Design review of a minibinder against a Hint domain-containing protein

The site on this target, a Hint domain-containing protein from Phaeovulum vinaykumarii, mixes aromatic and aliphatic side chains with charges of both signs, many of them on loops. A binder has to cover the nonpolar surface without leaving the neighbouring charges cut off from water and unpaired. The structures here are computed, and each change in binding is a prediction, not a measurement.

Target sequence: MNVWMTNAGAPAPHDAPVSHRAARGAVASLPGGLAQGTLILTLDGALPVEHLVPCDRVITRAGMRRVVAVEALSTRTASRRQVRVAPGALGHNRPDRALILAADTPVFVRDWRAQALCGAAQGCVPAERLIDGEFVTECDAPTRLFRLIFDSDQVIYADGVEIGCLIETADTLAA

Starting binder sequence: QGLSRREAKELFNAEKRLLRAARRIAEGDDDPDSLDRFLRFFERVENLFYKYRNKMDDESREFFRRLLRRFDRLKRRLERR

Predicted structure:
């Protein structure tokens, strides 16, 4: 009953151990998941997502950022809906090969899709909002998924597609 | 880039309807109403493309050109009776 009262009263600086545990709880509810084998653009080349470790130097839209954590999503969440994005489905050979995503994965879009779905020139939308029945479809055979976690919202490059790695659970990009 | 939200939604929805109609035909649906919907949705996408192409960026224009070309053969076959 009083859990937040005892935690909220801490005058600790921004990185207190107690606040780290609270952030960890919030991190556990984050959207997104990338299929095993998805290549992530890093300063050390394009590396499979499952090979990344904390402190690896990932290239983002905001420049280089170090990975805080790499989370393997449980196979118990195999009922988590997945989306297959065909090669070139998002234009200009993006992705350059089939990309499998959890349905709630934020996809950064900068074309007519952003204006249609976000009312803006660019923004993140859940992958499921991009399903069109041909180029972007539901995936029938779910695969093992991974999530990259940073200390702030980032947009990374996964098989050439800009993918949001958000640190909050709110999905504000719904139509 | 210069599209309003309403204009972008028209394109987005028209594209989805065309793709779903085309898939039904590819899966063997030969009901005259289904063929009619495909033809109407193709024409809708084509009309919207020409109406809004000057408001689109190059990437979006190329996407819709490829989309229309992909289904143009099917459309012409269906129009010939």
């Amino acid at each position: 009953m009083n859990v937040w009262m005892t935690n909220a009263g801490a005058p600790a600086p921004h990185d207190a151990p107690v606040s780290h545990r609270a952030a960890r709880g919030a991190v556990a509810s984050l959207p997104g998941g990338l299929a095993q084998g998805t290549l992530i653009l890093t300063l050390d080349g394009a590396l499979p997502v499952e090979h990344l470790v904390p402190c690896d130097r990932v290239i983002t839209r905001a420049g280089m950022r170090r990975v805080v954590a790499v989370e393997a999503l449980s196979t118990r969440t195999a009922s988590r809906r997945q989306v297959r994005v065909a090669p070139g489905a998002l234009g200009h050979n993006r992705p350059d090969r089939a990309l499998i995503l959890a349905a709630d994965t934020p996809v950064f879009v900068r074309d007519w899709r952003a204006q249609a779905l976000c009312g803006a020139a660019q923004g993140c939308v859940p992958a499921e909002r991009l399903i069109d029945g041909e180029f972007v479809t539901e995936c029938d055979a779910p695969t093992r998924l991974f999530r990259l976690i940073f200390d702030s919202d980032q947009v990374i490059y996964a098989d050439g597609v800009e993918i949001g790695c958000l640190i909050e659970t709110a999905d504000t990009l719904a139509a | 880039q210069g599209l309003s939200r309403r204009e972008a939604k028209e394109l987005f929805n028209a594209e989805k309807r065309l793709l779903r109609a085309a898939r039904r035909i590819a899966e063997g649906d030969d009901d005259p109403d289904s063929l009619d919907r495909f033809l109407r949705f193709f024409e809708r996408v084509e009309n919207l493309f020409y109406k809004y192409r000057n408001k689109m960026d190059d990437e979006s224009r190329e996407f819709f050109r490829r989309l229309l070309r992909r289904f143009d053969r099917l459309k012409r076959r269906l129009e010939r009776r």

The 81-residue binder meets the target mainly through helices 1 and 3. Residues numbered above 81 belong to the target, and every mutation is in the binder. Each candidate is made from, and compared with, the best design so far.

The first candidate carries Arg5Ser, Phe12Tyr and Glu15Tyr in helix 1. Arg5 hydrogen-bonds to the target backbone at Ala116 and Leu117 and touches Gly119, Phe12 rests against Ala116 and Leu117, and Glu15 lies near the similarly charged Asp132. Following these mutations, predicted binding is greatly enhanced, and all three are kept. Ser5 hydrogen-bonds to Gln115, Tyr12 to the Arg129 backbone and Tyr15 to Asp132, while both tyrosines and the binder's Leu11 meet Trp112. Relieving repulsion and covering that tryptophan probably help, though no single mutation can be credited.

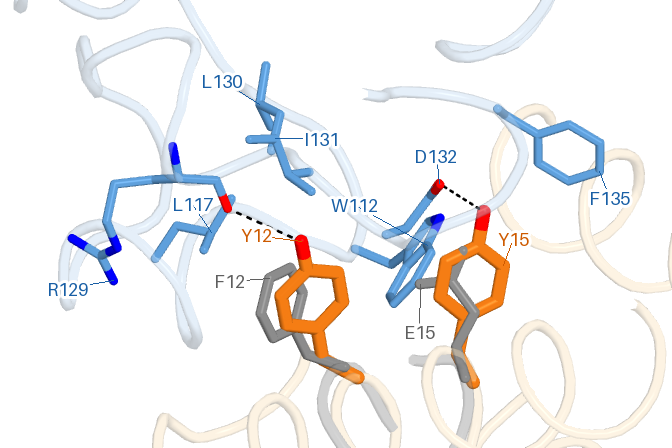
Phe12Tyr and Glu15Tyr near target Trp112, Arg129 and Asp132, with old side chains gray, new ones orange and target residues blue. Dashes in these pictures mark polar contacts in a single prediction; the text counts only contacts that most of the models share.

The next candidate combines Ser4Thr in the opening loop, Ser5Gln in helix 1 and Leu39Phe in helix 2. Ser4 grazes target Gln115, Ser5 hydrogen-bonds to it, and Leu39 has no lasting target contact. Computed binding goes up, and the three are carried forward. Gln5 trades the hydrogen bond for contact with Gly119, while the other two positions behave as before. These contacts do not explain the gain.

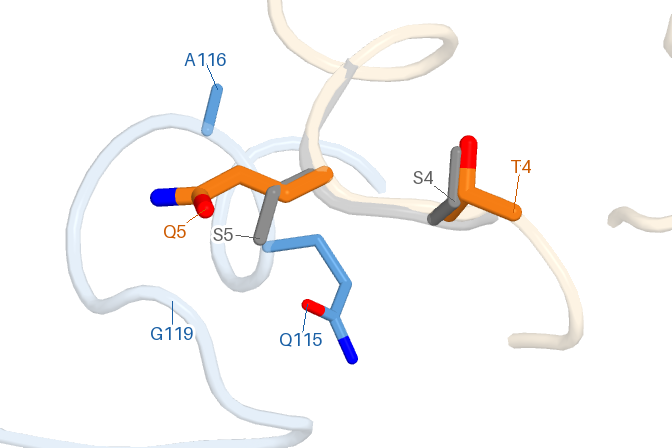
Ser5Gln and Ser4Thr beside target Gln115, Ala116 and Gly119.

Gln1Trp and Leu3Thr replace loop residues that brush the target around Trp112. They come with Glu59Gln in helix 3, where the glutamate hydrogen-bonds to target His92 and forms a salt bridge with Arg94. Given these mutations, the binder is expected to bind far worse. Trp1 reaches Trp112, but Leu11 leaves it, and Gln59 touches His92 without either polar interaction. Removing the negative charge near Arg94 may be part of the cost.

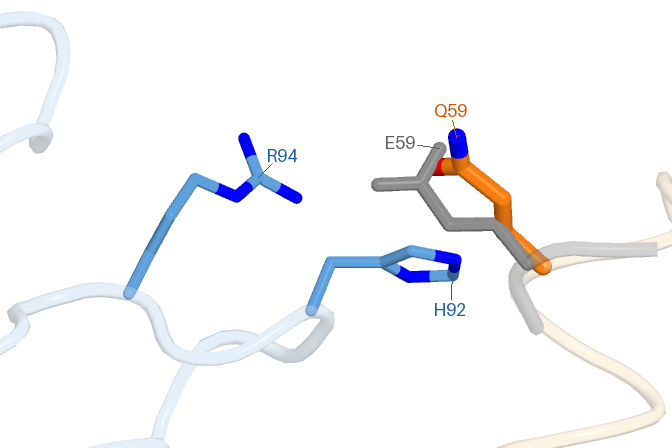
Glu59Gln beside target His92 and Arg94.

Ala8Leu enlarges a helix 1 residue that sits against target Gln115 and Ala116. If it goes ahead, the best design so far is predicted to remain much the better binder. The candidate cannot be placed on the target with confidence, so its contacts are unknown. Leucine probably needs more room than this close approach allows.

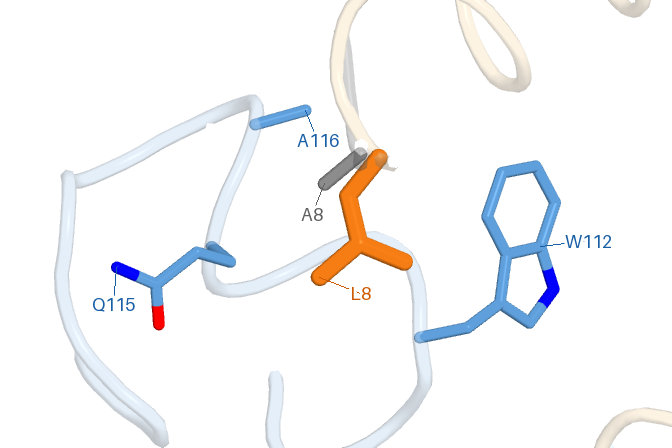
Ala8Leu with target Trp112, Gln115 and Ala116.

Another candidate joins Gln5Ser and Arg23Tyr in helix 1 with Glu59Asn. Gln5 touches target Gly119, Arg23 pairs with Glu134, and Glu59 engages His92 and Arg94. Following these mutations, modelled binding is sharply reduced. Ser5 hydrogen-bonds to the Gln115 backbone and Asn59 to His92, but Tyr23 only skims Gly133 and Glu134. The loss of both salt bridges is a plausible cause.

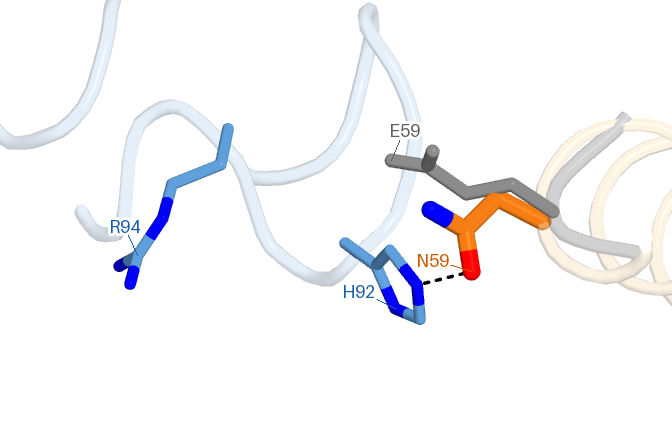
Glu59Asn beside target His92 and Arg94.

Tyr12Trp changes a ring that lies against target Trp112, Arg113, Ala116 and Leu117 and hydrogen-bonds to the Arg129 backbone. Predicted binding goes up, and the mutation is kept. Trp12 gives up the hydrogen bond, retains the packing and reaches Leu130. Elsewhere, binder Leu3 gains contact with Trp112 and Phe63 with Gly91, while Gln5 slips from Gly119. The larger ring appears to cover enough extra nonpolar surface to outweigh the lost bond.

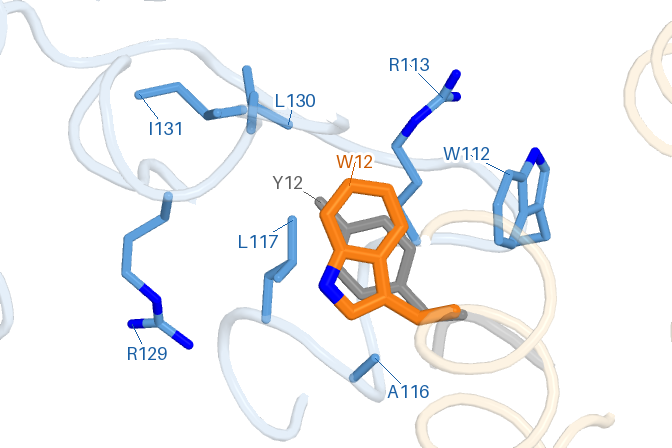
Tyr12Trp among target Trp112, Arg113, Ala116, Leu117, Arg129 and Leu130.

Lys16His alters a helix 1 residue lying against target Asp132. Given this mutation, the binder is expected to bind worse. His16 still touches Asp132, while Phe63 loses Gly91. Histidine is shorter and mostly neutral, so it may complement the aspartate less well, even though the lysine makes no salt bridge in the model.

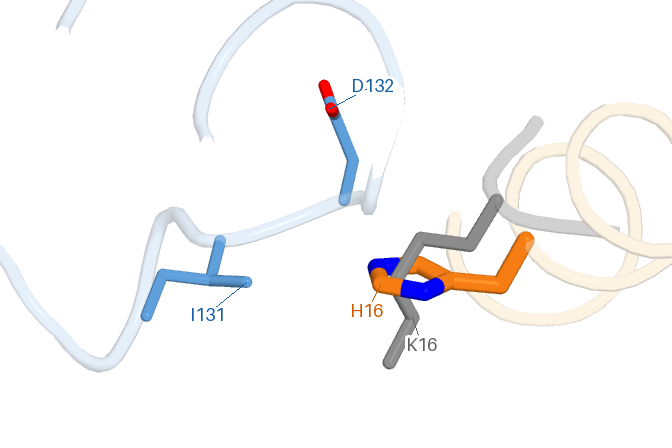
Lys16His beside target Ile131 and Asp132.

One turn along the helix, Leu19Ile reshapes a side chain that spans target Asp132, Glu134 and Phe135. If it goes ahead, the best design so far stays well in front in predicted binding. Ile19 keeps Glu134 and Phe135 but loses Asp132, and Phe63 again leaves Gly91. Since the two isomers are similarly nonpolar, shape is the likely issue: isoleucine branches nearer the backbone and is less suited to a helix.

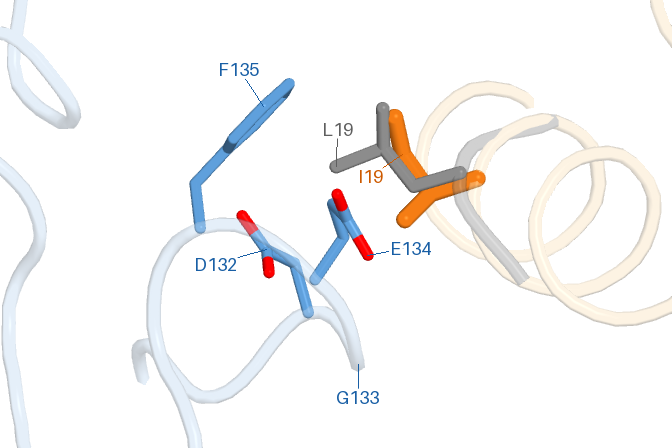
Leu19Ile with target Asp132, Gly133, Glu134 and Phe135.

Lys16His returns alongside Glu59Asp and Arg66Leu in helix 3. Lys16 touches target Asp132, Glu59 engages His92 and Arg94, and Arg66 has no regular target partner. Following these mutations, computed binding is reduced. His16 stays on Asp132, Asp59 holds His92 without the salt bridge, Leu66 stays clear, and Trp12 loses Leu130. Lys16His is unfavorable alone and could account for the decline.

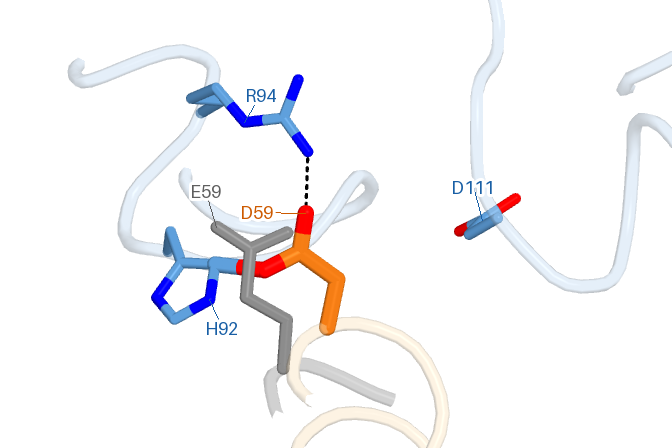
Glu59Asp near target His92, Arg94 and Asp111.

Glu59Asp is next combined with Asp57Asn in the preceding loop and Glu62Ser in helix 3. Of the old residues, only Glu59 consistently contacts the target, at His92 and Arg94. Predicted binding roughly stays put, and the mutations are not adopted. Asp59 keeps the His92 hydrogen bond but loses the salt bridge, while Asn57, Leu3 and Gln5 gain hydrogen bonds to Arg110, Gln115 and Ala116 respectively. These may compensate, or a nearby negative charge may be enough for Arg94.

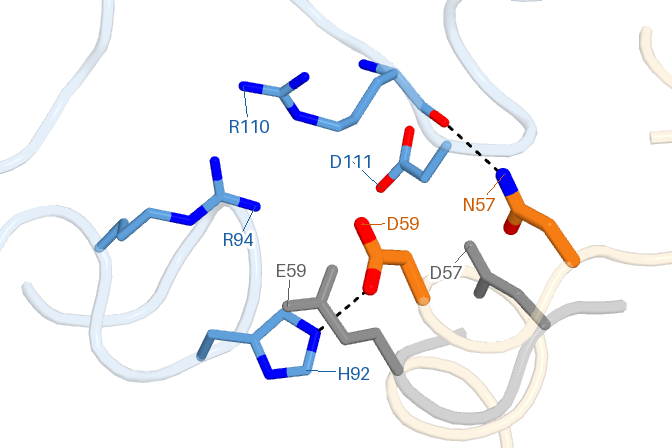
Glu59Asp and Asp57Asn near target His92, Arg94, Arg110 and Asp111.

Leu3Phe in the opening loop comes with Ser60Phe and Leu67Ile in helix 3. Leu3 and Ser60 touch target Trp112, Ser60 also hydrogen-bonds to its backbone, and Leu67 rests on Phe135. Given these mutations, the binder is predicted to bind worse. Phe3 exchanges Trp112 for a backbone hydrogen bond to Gln115, Phe60 touches Trp112 without the serine's bond, and Ile67 hardly reaches Phe135. Tyr15 also loses its bond to Asp132. The lost hydrogen bonds and looser packing may share the blame.

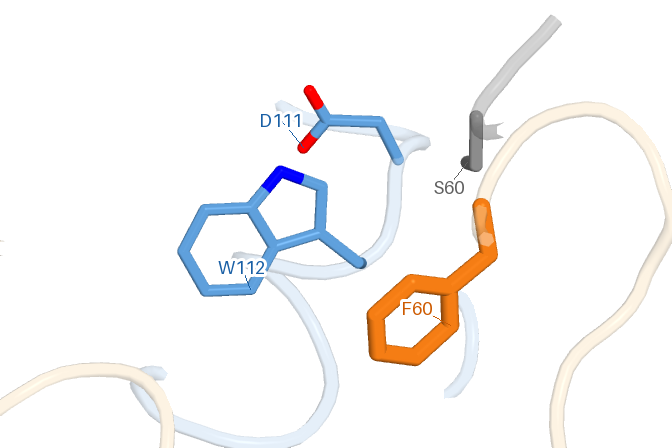
Ser60Phe beside target Asp111 and Trp112.

A further candidate carries Gln1Leu, Gln5Pro and Leu19Lys. Both glutamines only graze the target, whereas Leu19 covers Asp132, Glu134 and Phe135. If these go ahead, the best design so far is expected to be by far the stronger binder. Lys19 gains a salt bridge with Glu134 but loses Asp132, and Leu67 comes off Phe135. This again suggests that leucine's fit matters, although proline may also disturb the start of helix 1.

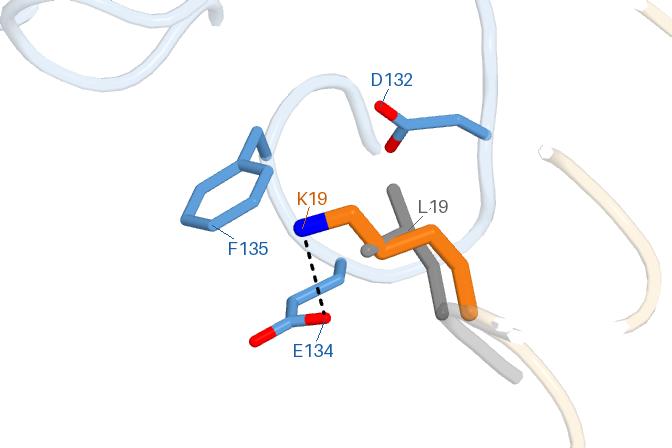
Leu19Lys with target Asp132, Glu134 and Phe135.

Gln5Arg, Ala8Gly and Lys9Gln cluster early in helix 1. Gln5 brushes target Gln115 and Gly119, Ala8 meets Gln115 and Ala116, and Lys9 touches Ala116. Following these mutations, modelled binding is essentially unaltered, and none is kept. Arg5 remains peripheral, Gly8 scarcely meets Ala116, and Gln9 preserves the lysine's contact. In this combination, position 8 seems to tolerate a smaller residue.

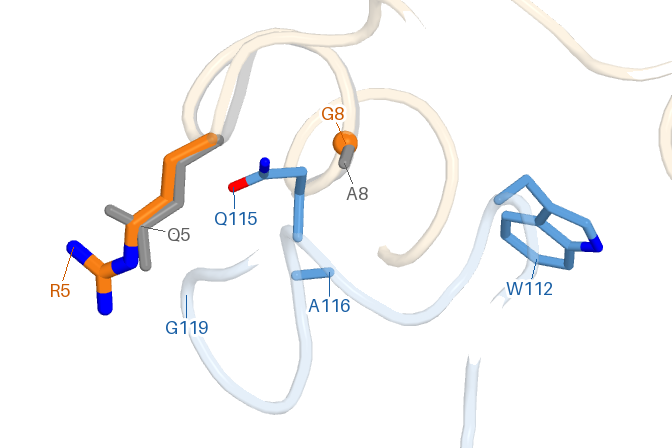
Ala8Gly and Gln5Arg near target Trp112, Gln115, Ala116 and Gly119.

Arg66Leu is now tried alone, replacing a helix 3 arginine with no persistent target contact. Computed binding stays about level, and the arginine is retained. Leu66 also fails to engage the target, which probably explains the indifference.

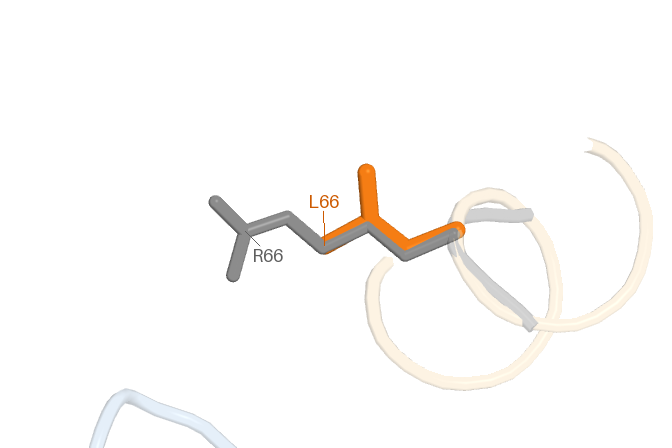
Arg66Leu, with no target residue close enough to be drawn.

Ala8Asp, Lys9Tyr and Arg20Lys all lie in helix 1. Ala8 sits against target Gln115 and Ala116, Lys9 touches Ala116, and Arg20 skims Ile131, Asp132 and Gly133. Given these mutations, the binder is expected to bind far worse. Asp8 hydrogen-bonds to the backbone of Gln115 and Ala116, Tyr9 keeps Ala116, Lys20 makes no lasting contact, and Leu3 leaves Trp112. Confining a larger, charged group at position 8 may cost more than its bonds repay, though that mutation is not isolated.

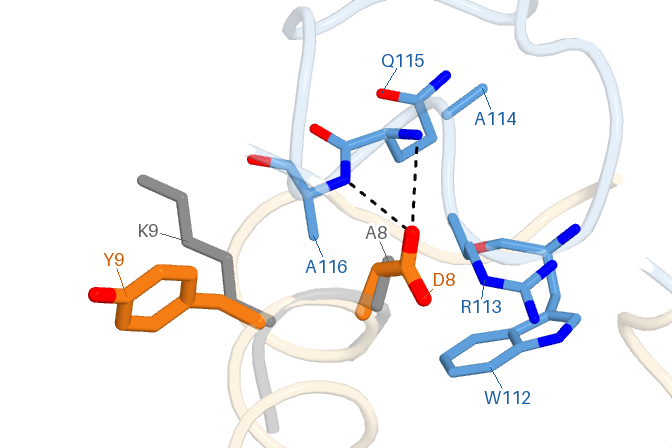
Ala8Asp and Lys9Tyr near target Trp112, Gln115 and Ala116.

The best design overall is the Tyr12Trp candidate. It differs from the start by Ser4Thr, Arg5Gln, Phe12Trp, Glu15Tyr and Leu39Phe, has a confidently modelled interface, and is predicted to bind far better than the starting design.

Final binder sequence: QGLTQREAKELWNAYKRLLRAARRIAEGDDDPDSLDRFFRFFERVENLFYKYRNKMDDESREFFRRLLRRFDRLKRRLERR

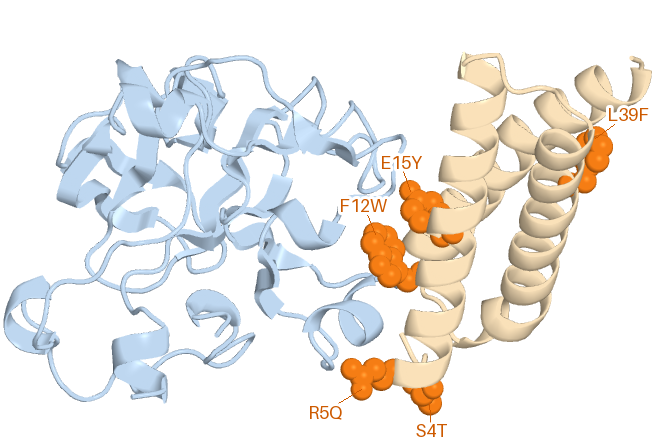
The final complex, with the target pale blue, the binder pale orange and side chains that differ from the start as orange spheres.

The predictions favor a binder that surrounds target Trp112, here with Leu3, Leu11, Trp12, Tyr15, Ser60, Phe63 and Phe64. Position 12 does best with tryptophan, whose large ring reaches Leu130. Along the target loop from Asp132 to Phe135, single mutations support lysine at 16 and leucine at 19, and position 8 needs a small residue against Gln115 and Ala116. Less directly, grouped mutations support a hydrogen-bonding aromatic at 15, arginine at 23 for Glu134, an acid at 59 near His92 and Arg94, serine at 60, and leucine at 67 against Phe135.

The predictions argue against bulk at 8, histidine at 16 and isoleucine at 19. With less certainty, they also disfavor an acid at 8 or 15, lysine at 19 and a neutral amide at 59, and they give no reason to sacrifice a close fit for an extra hydrogen bond or salt bridge.